Mutating a minibinder against a bacterial dienelactone hydrolase family protein

The target is a bacterial dienelactone hydrolase family protein.

Target sequence: MTQANLEAALGWLEAQGMAKVGVMGWCFGGAWTLEAALFAPDKVDAAVIYYGRLITDPHALEALQAPVLGIFGDLDQGIPLDSVRAFEAALKELGKPADIRIYEGADHAFANPSGTRYKADAAEDAWARTLTFFATHLGR

Starting binder sequence: MAKKRKVGLLILDGSGEISPVIVEEDEDEEETEARLEKGLKAARRARRKARKSKDDDEVIDEVVPLDDEESFVRVRYVKNPDRLDELLDER

The two are predicted to dock like this:
Amino acid sequence: MTQANLEAALGWLEAQGMAKVGVMGWCFGGAWTLEAALFAPDKVDAAVIYYGRLITDPHALEALQAPVLGIFGDLDQGIPLDSVRAFEAALKELGKPADIRIYEGADHAFANPSGTRYKADAAEDAWARTLTFFATHLGR
Amino acid sequence: MAKKRKVGLLILDGSGEISPVIVEEDEDEEETEARLEKGLKAARRARRKARKSKDDDEVIDEVVPLDDEESFVRVRYVKNPDRLDELLDER
């Protein structure tokens, strides 16, 4: 279901003549951003993951071609810090360094301005990094 | 082919909703960044609009012209992601 929907959306963008395509998401969408970059490495040119579950097995990550920006909080018990560090280490070992930002005092869904865990300073910093990251990797 | 180079964004939220976004690129990196930001904001607006709608099958297809009036941001949002293949009727 989710993979098929992502394949359809990526196909629609391709049919519209995109020079490059970035994928991003939060929580469940963050996890599927990583999945999209892995199952469609020829169609994803940059990926930004906000507090999504990570794949940390280096063998599973070998397919990744896109640069990754990862956005996490150190209070997020659903995305343990050890898993974030394992993801970072696996990509570094494969020669695919990711830009990983771990915000002190930030919990899951800290970037959602309508949420009870919103942390404005971290969310604003992450957003600025997201925009610059996409401009760098999707731009000329 | 196209007059301007286009870049796409695929935006995935925590509920499984998928929003494809098309942005015309500028040679200036700072202008490209600003256009990407407009695209992401338009996607958020389209999502809020869809969540207020009583029609679960509504498709929101917004084109936001940029300051030069020849460039655009296009956002397509489907409230029911199981209907996403209907966006690809171009096949």
């Amino acid at each position: 279901m989710t993979q098929a929907n992502l394949e359809a959306a990526l196909g629609w963008l391709e049919a519209q003549g995109m020079a490059k395509v970035g994928v991003m998401g939060w929580c469940f969408g963050g996890a599927w951003t990583l999945e999209a970059a892995l199952f469609a490495p020829d169609k994803v040119d940059a990926a930004v993951i906000y507090y999504g579950r990570l794949i940390t097995d280096p063998h599973a990550l070998e397919a990744l071609q896109a640069p990754v920006l990862g956005i996490f909080g150190d209070l997020d018990q659903g995305i343990p810090l050890d898993s974030v560090r394992a993801f970072e280490a696996a990509l570094k070992e494969l020669g695919k360094p990711a830009d990983i930002r771990i915000y002190e005092g930030a919990d899951h869904a800290f970037a959602n301005p309508s949420g009870t865990r919103y942390k404005a300073d971290a969310a604003e910093d992450a957003w600025a990094r997201t925009l610059t990251f996409f401009a760098t990797h999707l731009g000329r | 082919m196209a007059k301007k180079r286009k870049v796409g964004l695929l935006i995935l939220d925590g509920s499984g909703e998928i929003s494809p976004v098309i942005v015309e690129e500028d040679e200036d990196e700072e202008e490209t960044e600003a256009r990407l930001e407009k695209g992401l904001k338009a996607a958020r607006r389209a999502r809020r609009k869809a969540r207020k709608s009583k029609d679960d099958d509504e498709v929101i297809d917004e084109v936001v012209p940029l300051d030069d009036e020849e460039s655009f941001v296009r956002v397509r949002y489907v409230k029911n992601p199981d209907r996403l293949d209907e966006l690809l009727d171009e096949r």

None of these binders has been made or tested, so every structure and binding effect here is a prediction.

Do V7G, L10K and D13V together leave binding unchanged from the starting design, our baseline?

Prediction: No, binding goes down sharply. In the baseline, the binder's first strand forms backbone hydrogen bonds with a target strand. Binder Val7 touches target Leu138, binder Leu10 sits among target Ala9, Leu10, Leu13 and Val23, and binder Asp13 bonds to target Gly29 through the backbone. The candidate has no reliable bound structure, perhaps because lysine brings a charge into a hydrophobic patch. The baseline stays.

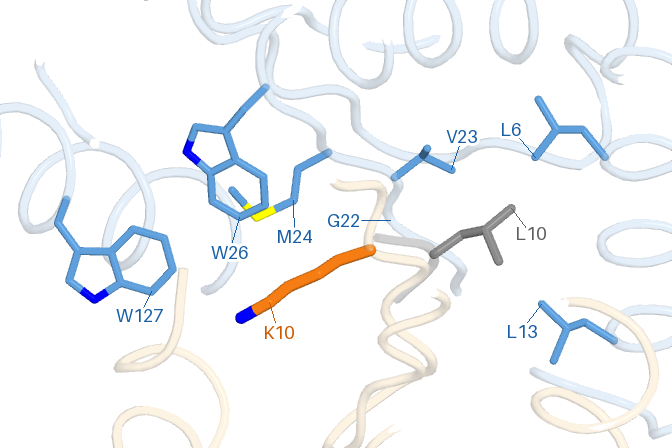
L10K, with the old side chain in gray, the new one in orange, and target residues including Leu6, Leu13 and Val23 in blue. The close-ups each come from a single predicted structure, whose polar contacts are dashed; the text goes by what most predictions agree on, which may be fewer bonds.

Is it true that L10F, L12F and E33A would leave binding unaffected?

Prediction: No, binding would drop steeply. Like binder Leu10, binder Leu12 occupies a nonpolar site, lined by target Leu6, Val23, Gly29 and Trp32. Glu33, on the binder's first helix, hydrogen bonds to target Thr132. No convincing complex emerges, and the two rings may be too bulky. The mutations are dropped.

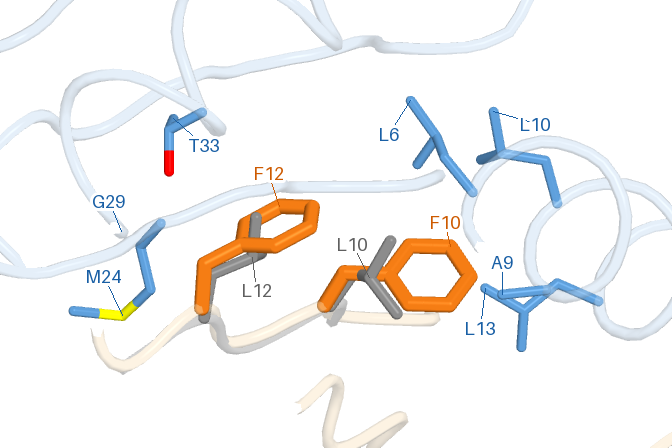
L12F and L10F near target Leu6, Leu10, Leu13 and Gly29.

Can you tell whether L10I with L36E affects how the binder binds?

Prediction: It seems to, and binding weakens. Binder Ile10 keeps the leucine's contacts. On the binder's first helix, however, Glu36 loses the hold that Leu36 has on target Phe134 and Ala135. A carboxylate probably suits that nonpolar surface poorly, though the two mutations are not separated here. Neither is kept.

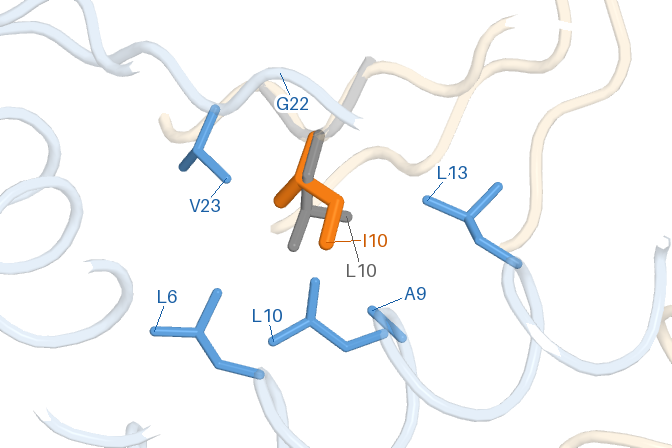
L10I among target Ala9, Leu10, Leu13 and Val23.

Were the binder to carry G8P and L12P, how would it fare against the baseline?

Prediction: Likely far worse, so the baseline stands. The backbone of binder Gly8 normally pairs with target Lys20 and Gly22, and that of binder Leu12 with target Met24 and Trp26. Proline has no amide hydrogen to donate and distorts strands, which could explain why this candidate cannot be placed with confidence.

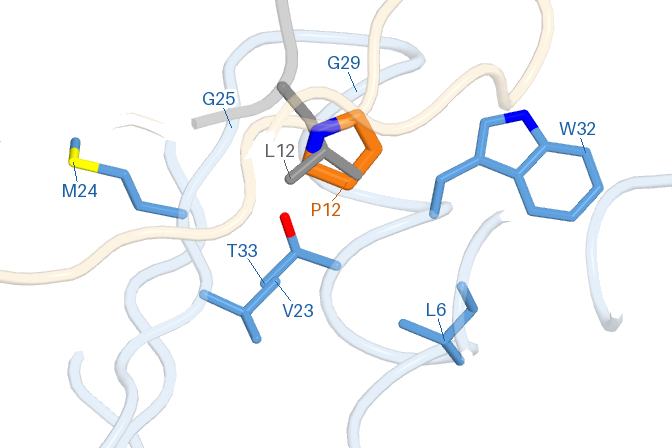
L12P beside target Val23, Met24, Gly29 and Trp32.

What do R5Q and E25D do to the strength of the complex?

Prediction: Nothing notable. Both positions lie in binder loops. Gln5 still touches target Ala19 and Arg140, shedding the arginine's like-charge encounters but also its hydrogen bond to target Leu138. The shorter binder Asp25 loses the salt bridge to target Arg140. These links may be worth little, or the changes may cancel. The baseline is unchanged.

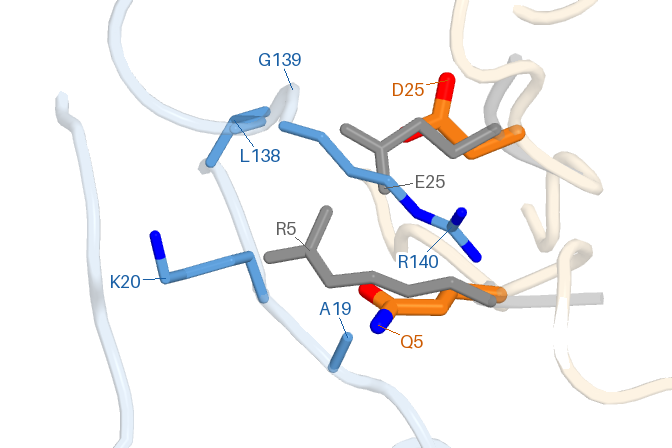
R5Q and E25D near target Ala19, Lys20, Leu138 and Arg140.

Claim: the candidate with V7D, E33Q and L40V binds better than the baseline. Agree or disagree?

Prediction: Disagree; it binds far worse and is set aside. Aspartate puts a charge where binder Val7 meets target Leu138, while valine shortens binder Leu40, which reaches target Met24 and Trp127. Either could cost hydrophobic packing, but there is no trustworthy complex to inspect.

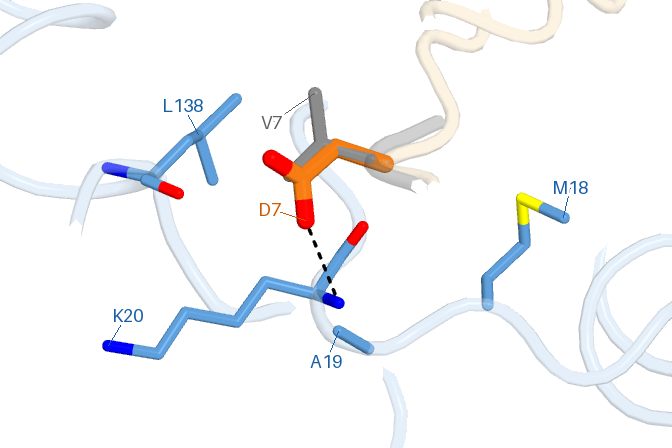
V7D beside target Met18, Ala19, Lys20 and Leu138.

Do G8Y and L12T leave binding unchanged?

Prediction: No, binding falls a long way, and neither mutation is kept. Tyrosine adds a large ring at binder Gly8, where the strands pair, and threonine puts a smaller, polar group in the nonpolar site of binder Leu12. Crowding and lost packing are both plausible, with no dependable structure to distinguish them.

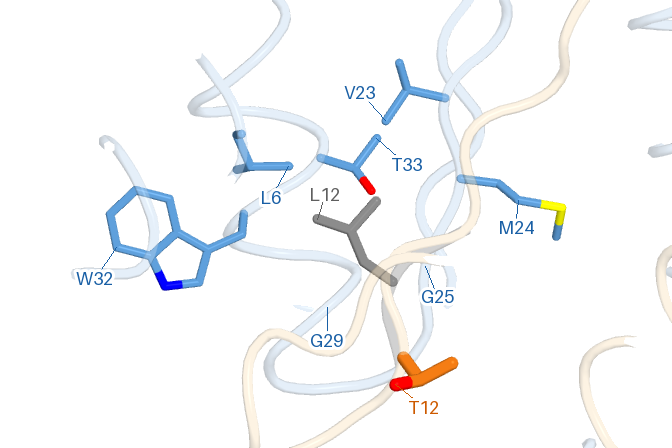
L12T near target Leu6, Val23, Gly29 and Trp32.

Is it true that K6R and E33A would leave binding unaffected?

Prediction: Yes, essentially unaffected. Arg6, on the binder's first strand, does what the lysine does, lying against target Met18 and bonding to the backbones of target Gln16 and Ala19. Binder Ala33 gives up the hydrogen bond to target Thr132 and only grazes target Leu131 and Ala135, suggesting that the glutamate is dispensable. The baseline stays.

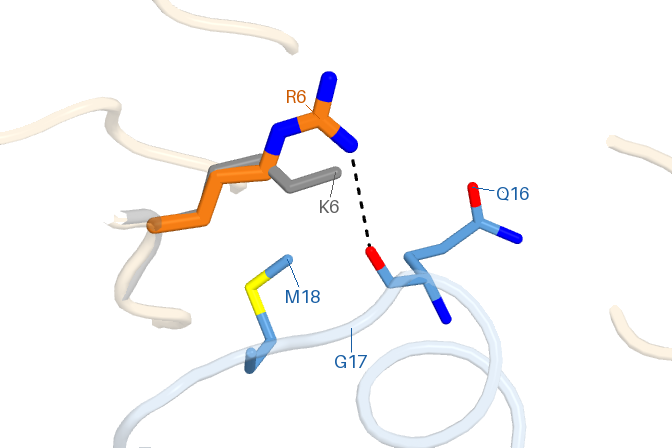
K6R beside target Gln16, Gly17 and Met18.

Can you tell whether G8V with R76W affects binding?

Prediction: It seems to, and binding weakens greatly. Binder Gly8 contributes backbone bonds, while Arg76, on the binder's fourth strand, rests against target Trp12. Valine usually suits strands, so lack of room for a side chain is one possible cause, though the tryptophan could also interfere. The candidate has no clear binding mode and is dropped.

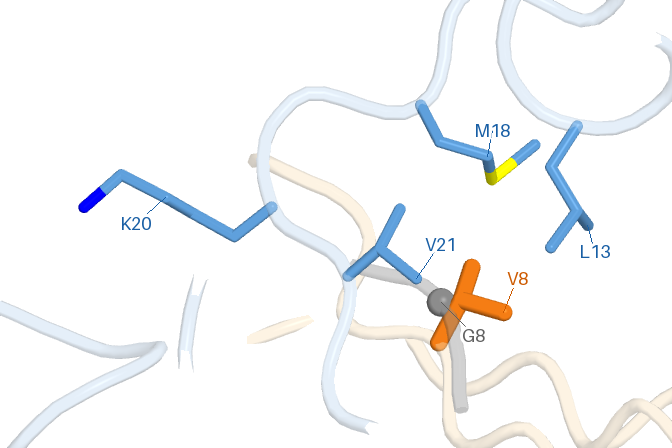
G8V near target Leu13, Met18, Lys20 and Val21.

Were the binder to carry E25Q and R74H, how would it compare with the baseline?

Prediction: Likely on par. Binder Gln25 loses the salt bridge to target Arg140 and finds no lasting partner. His74, on the binder's fourth strand, settles against target Trp12, which the arginine only brushes. The salt bridge again looks optional, and the baseline carries on.

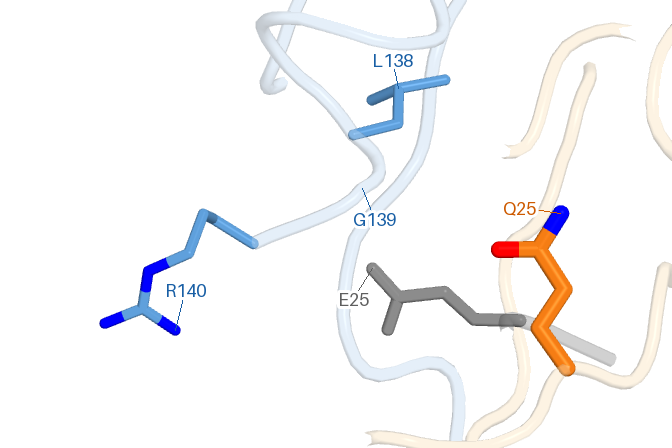
E25Q near target Leu138, Gly139 and Arg140.

What do L9K and E33A do to the strength of the complex?

Prediction: They weaken it and are not kept. Leu9, on the binder's first strand, contacts target Gly22 and Phe134. Lysine keeps target Phe134, loses Gly22, and reaches Leu138 and the Arg140 backbone. Since E33A is tolerated alongside K6R, the likelier cause is the charge in this hydrophobic spot, despite its new hydrogen bond.

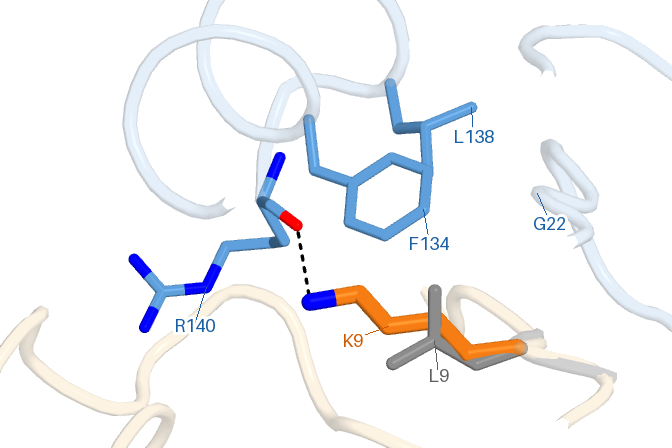
L9K among target Gly22, Phe134, Leu138 and Arg140.

Claim: L10R, D13W and P81T make a better binder than the baseline. Agree or disagree?

Prediction: Disagree; binding is much worse, and the baseline holds. Arginine brings charge to the hydrophobic site of binder Leu10, and tryptophan adds bulk near target Gly29. Pro81, on the binder's second helix, has only a glancing contact with target Asn5. Buried charge is a reasonable suspect, but no reliable complex confirms it.

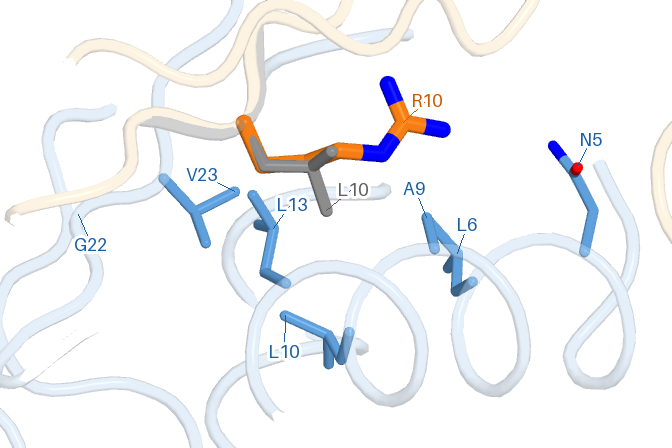
L10R among target Ala9, Leu10, Leu13 and Val23.

Do G8L and L10Y leave binding unchanged?

Prediction: No, binding goes down heavily. Binder positions 8 and 10 share a face of the pairing strand, and both mutations enlarge it. The extra volume may hold the backbone away from target Lys20, Gly22 and Met24, although the bound arrangement is uncertain. Both are discarded.

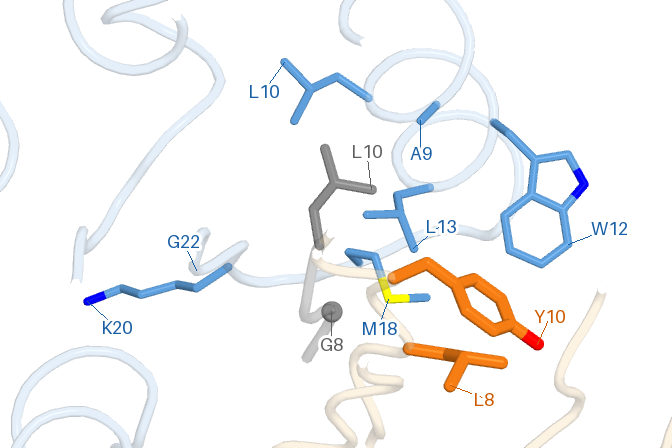
L10Y and G8L, overlaid on the baseline's pose, near target Leu10, Trp12, Leu13 and Met18.

Is it true that L10F, E33A and P81E would leave binding unaffected?

Prediction: No, binding would drop a great deal, so the baseline remains. Phenylalanine again replaces binder Leu10, and glutamate adds a charge near target Asn5. With E33A tolerated earlier and binder Pro81 at the fringe, suspicion falls on the ring's fit, though there is no credible structure to check.

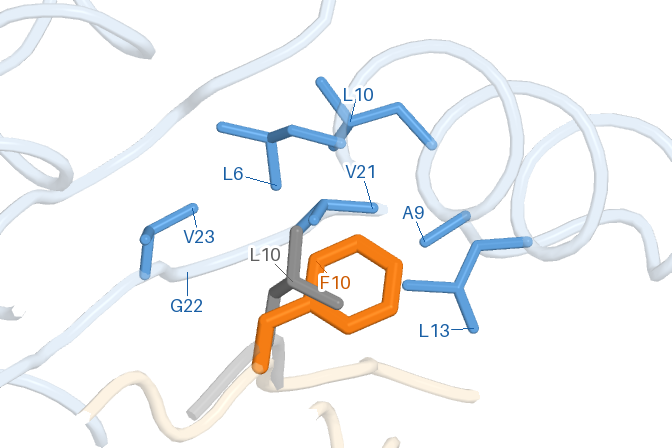
L10F near target Leu6, Ala9, Leu10, Leu13 and Val23.

Can you tell whether V7Y with G14I affects binding?

Prediction: It seems to, and binding weakens. Binder Tyr7 keeps target Leu138 and adds Lys20, while Ile14, in a binder loop, leans on target Trp26 and Cys27, which the glycine hardly reaches. Yet binder Lys6 loses its backbone bond to target Ala19, and binder Arg5 its bond to target Leu138. The added bulk may pry up this end of the strand. Neither mutation stays.

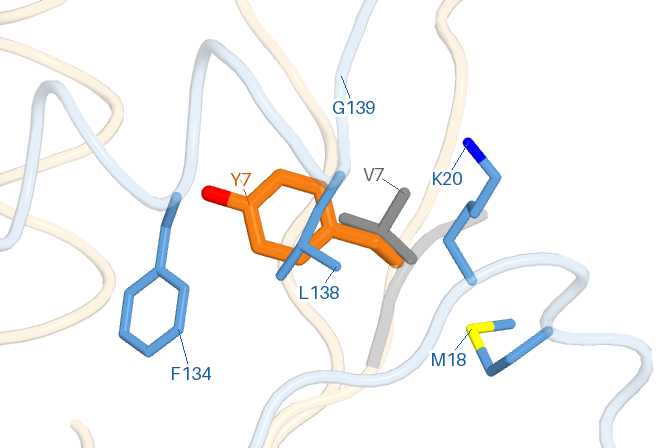
V7Y near target Lys20, Phe134 and Leu138.

Were the binder to carry V7I and L12I, how would it fare against the baseline?

Prediction: Likely better, and this candidate becomes the baseline. Binder Ile7 still meets target Leu138, and binder Ile12 retains its backbone bonds and its contacts with target Leu6, Val23, Gly29 and Trp32. Elsewhere, binder Leu88 gains target Ala9, and binder Leu87 loses a hydrogen bond to target Trp12. The contacts do not clearly explain the gain; isoleucine's shape and preference for strands may help.

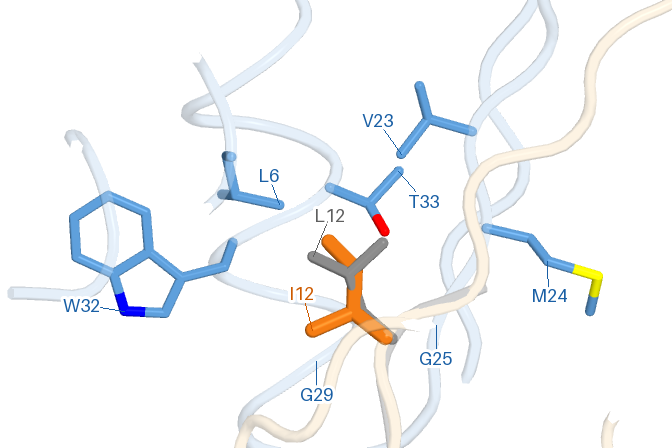
L12I among target Leu6, Val23, Gly29 and Trp32.

What do L10K and E37K do to the strength of the new baseline's complex?

Prediction: They weaken it severely and are dropped. Binder Leu10 again gives way to a charge, and the charge is reversed at Glu37, a binder helix residue that hydrogen bonds to target Trp127 and touches Leu131. No well-defined complex results, consistent with the earlier candidates charged at position 10.

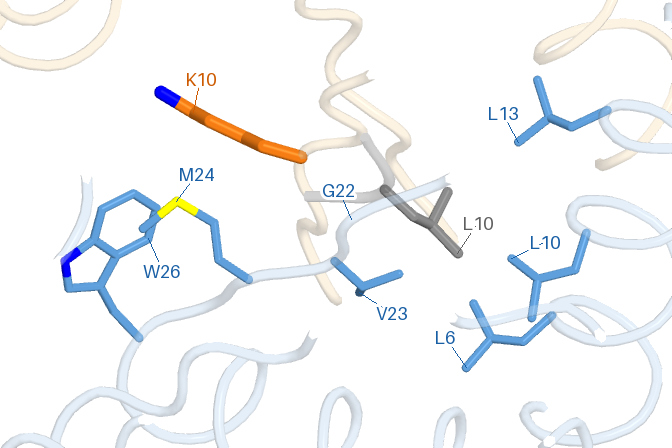
L10K near target Leu6, Leu10, Leu13 and Val23.

Claim: the candidate with L10F, R74L and R76T binds better than the baseline. Agree or disagree?

Prediction: Disagree; it binds worse. This time binder Phe10 is accommodated with its backbone bonds intact, but it loses target Leu13, and binder Ile18 loses target Asn5 and Leu6. Both of the baseline's arginines lie against target Trp12, whereas Leu74 lets go and Thr76 scarcely reaches it. Poorer fit and lost cover of that ring may both contribute. The baseline stays.

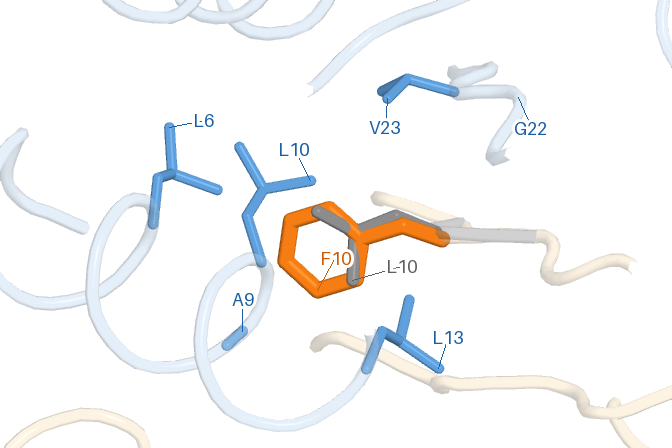
L10F among target Leu6, Ala9, Leu10, Leu13 and Val23.

Do K6R, P20L and L36I leave binding unchanged?

Prediction: No, binding goes up substantially, and all three are kept. Binder Arg6 and Ile36 preserve their predecessors' contacts. Leu20, on the binder's second strand, retains target Trp12 and Leu13 and adds Ala9. Binder Ile18 and Pro81 pick up target Met1, while binder Leu10 and Ile12 lose some packing. Replacing proline may improve both the strand and its fit against the target helix, but no candidate isolates that effect.

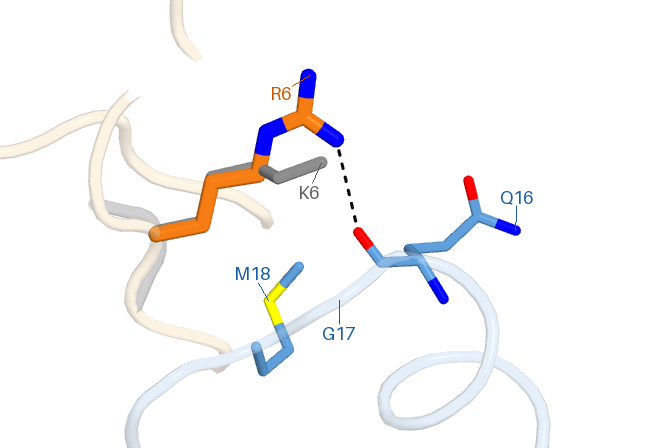
K6R next to target Gln16, Gly17 and Met18.

This candidate is the best overall. It carries K6R, V7I, L12I, P20L and L36I, and is predicted to bind far better than the starting design.

Final binder sequence: MAKKRRIGLLIIDGSGEISLVIVEEDEDEEETEARIEKGLKAARRARRKARKSKDDDEVIDEVVPLDDEESFVRVRYVKNPDRLDELLDER

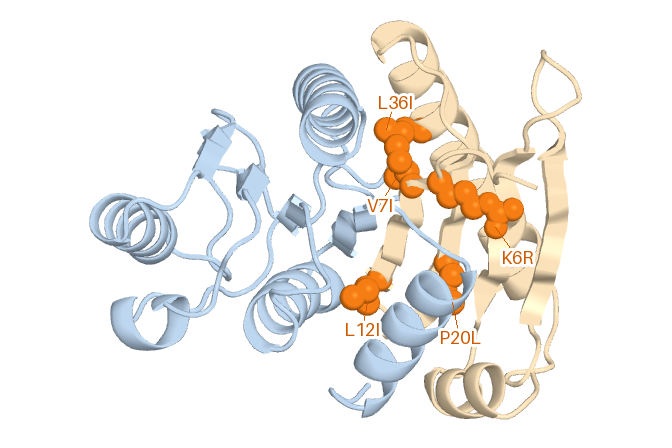
The whole final complex, with the target in pale blue, the binder in pale orange, and side chains that differ from the start as orange spheres.

The predictions favor a binder whose first strand, from position 6 to 12, pairs its backbone with the target between Ala19 and Trp26. Along that binder strand they favor lysine or arginine at 6, glycine at 8, leucine at 9 and 10, and aliphatic side chains at 7 and 12, where isoleucines do best as a pair. Every candidate with a charge at 7, 9 or 10, an aromatic ring at 7, 10 or 12, or a replacement for Gly8 is predicted to bind worse, as are those with proline or threonine at 12. These are the changes to avoid, bearing in mind that each comes with other mutations.

Around the strand, the predictions favor nonpolar packing against the target's helices. In the best design, binder Leu20 covers target Ala9, Trp12 and Leu13, binder Leu40 meets target Met24 and Trp127, and binder Ile36 lies against target Phe134 and Ala135, a surface that appears to suit leucine or isoleucine better than glutamate. The polar links from binder Glu25 and Glu33 seem to matter less. Modelled binding is strongest when the strand pairing stays intact and is flanked by closely fitting aliphatic side chains.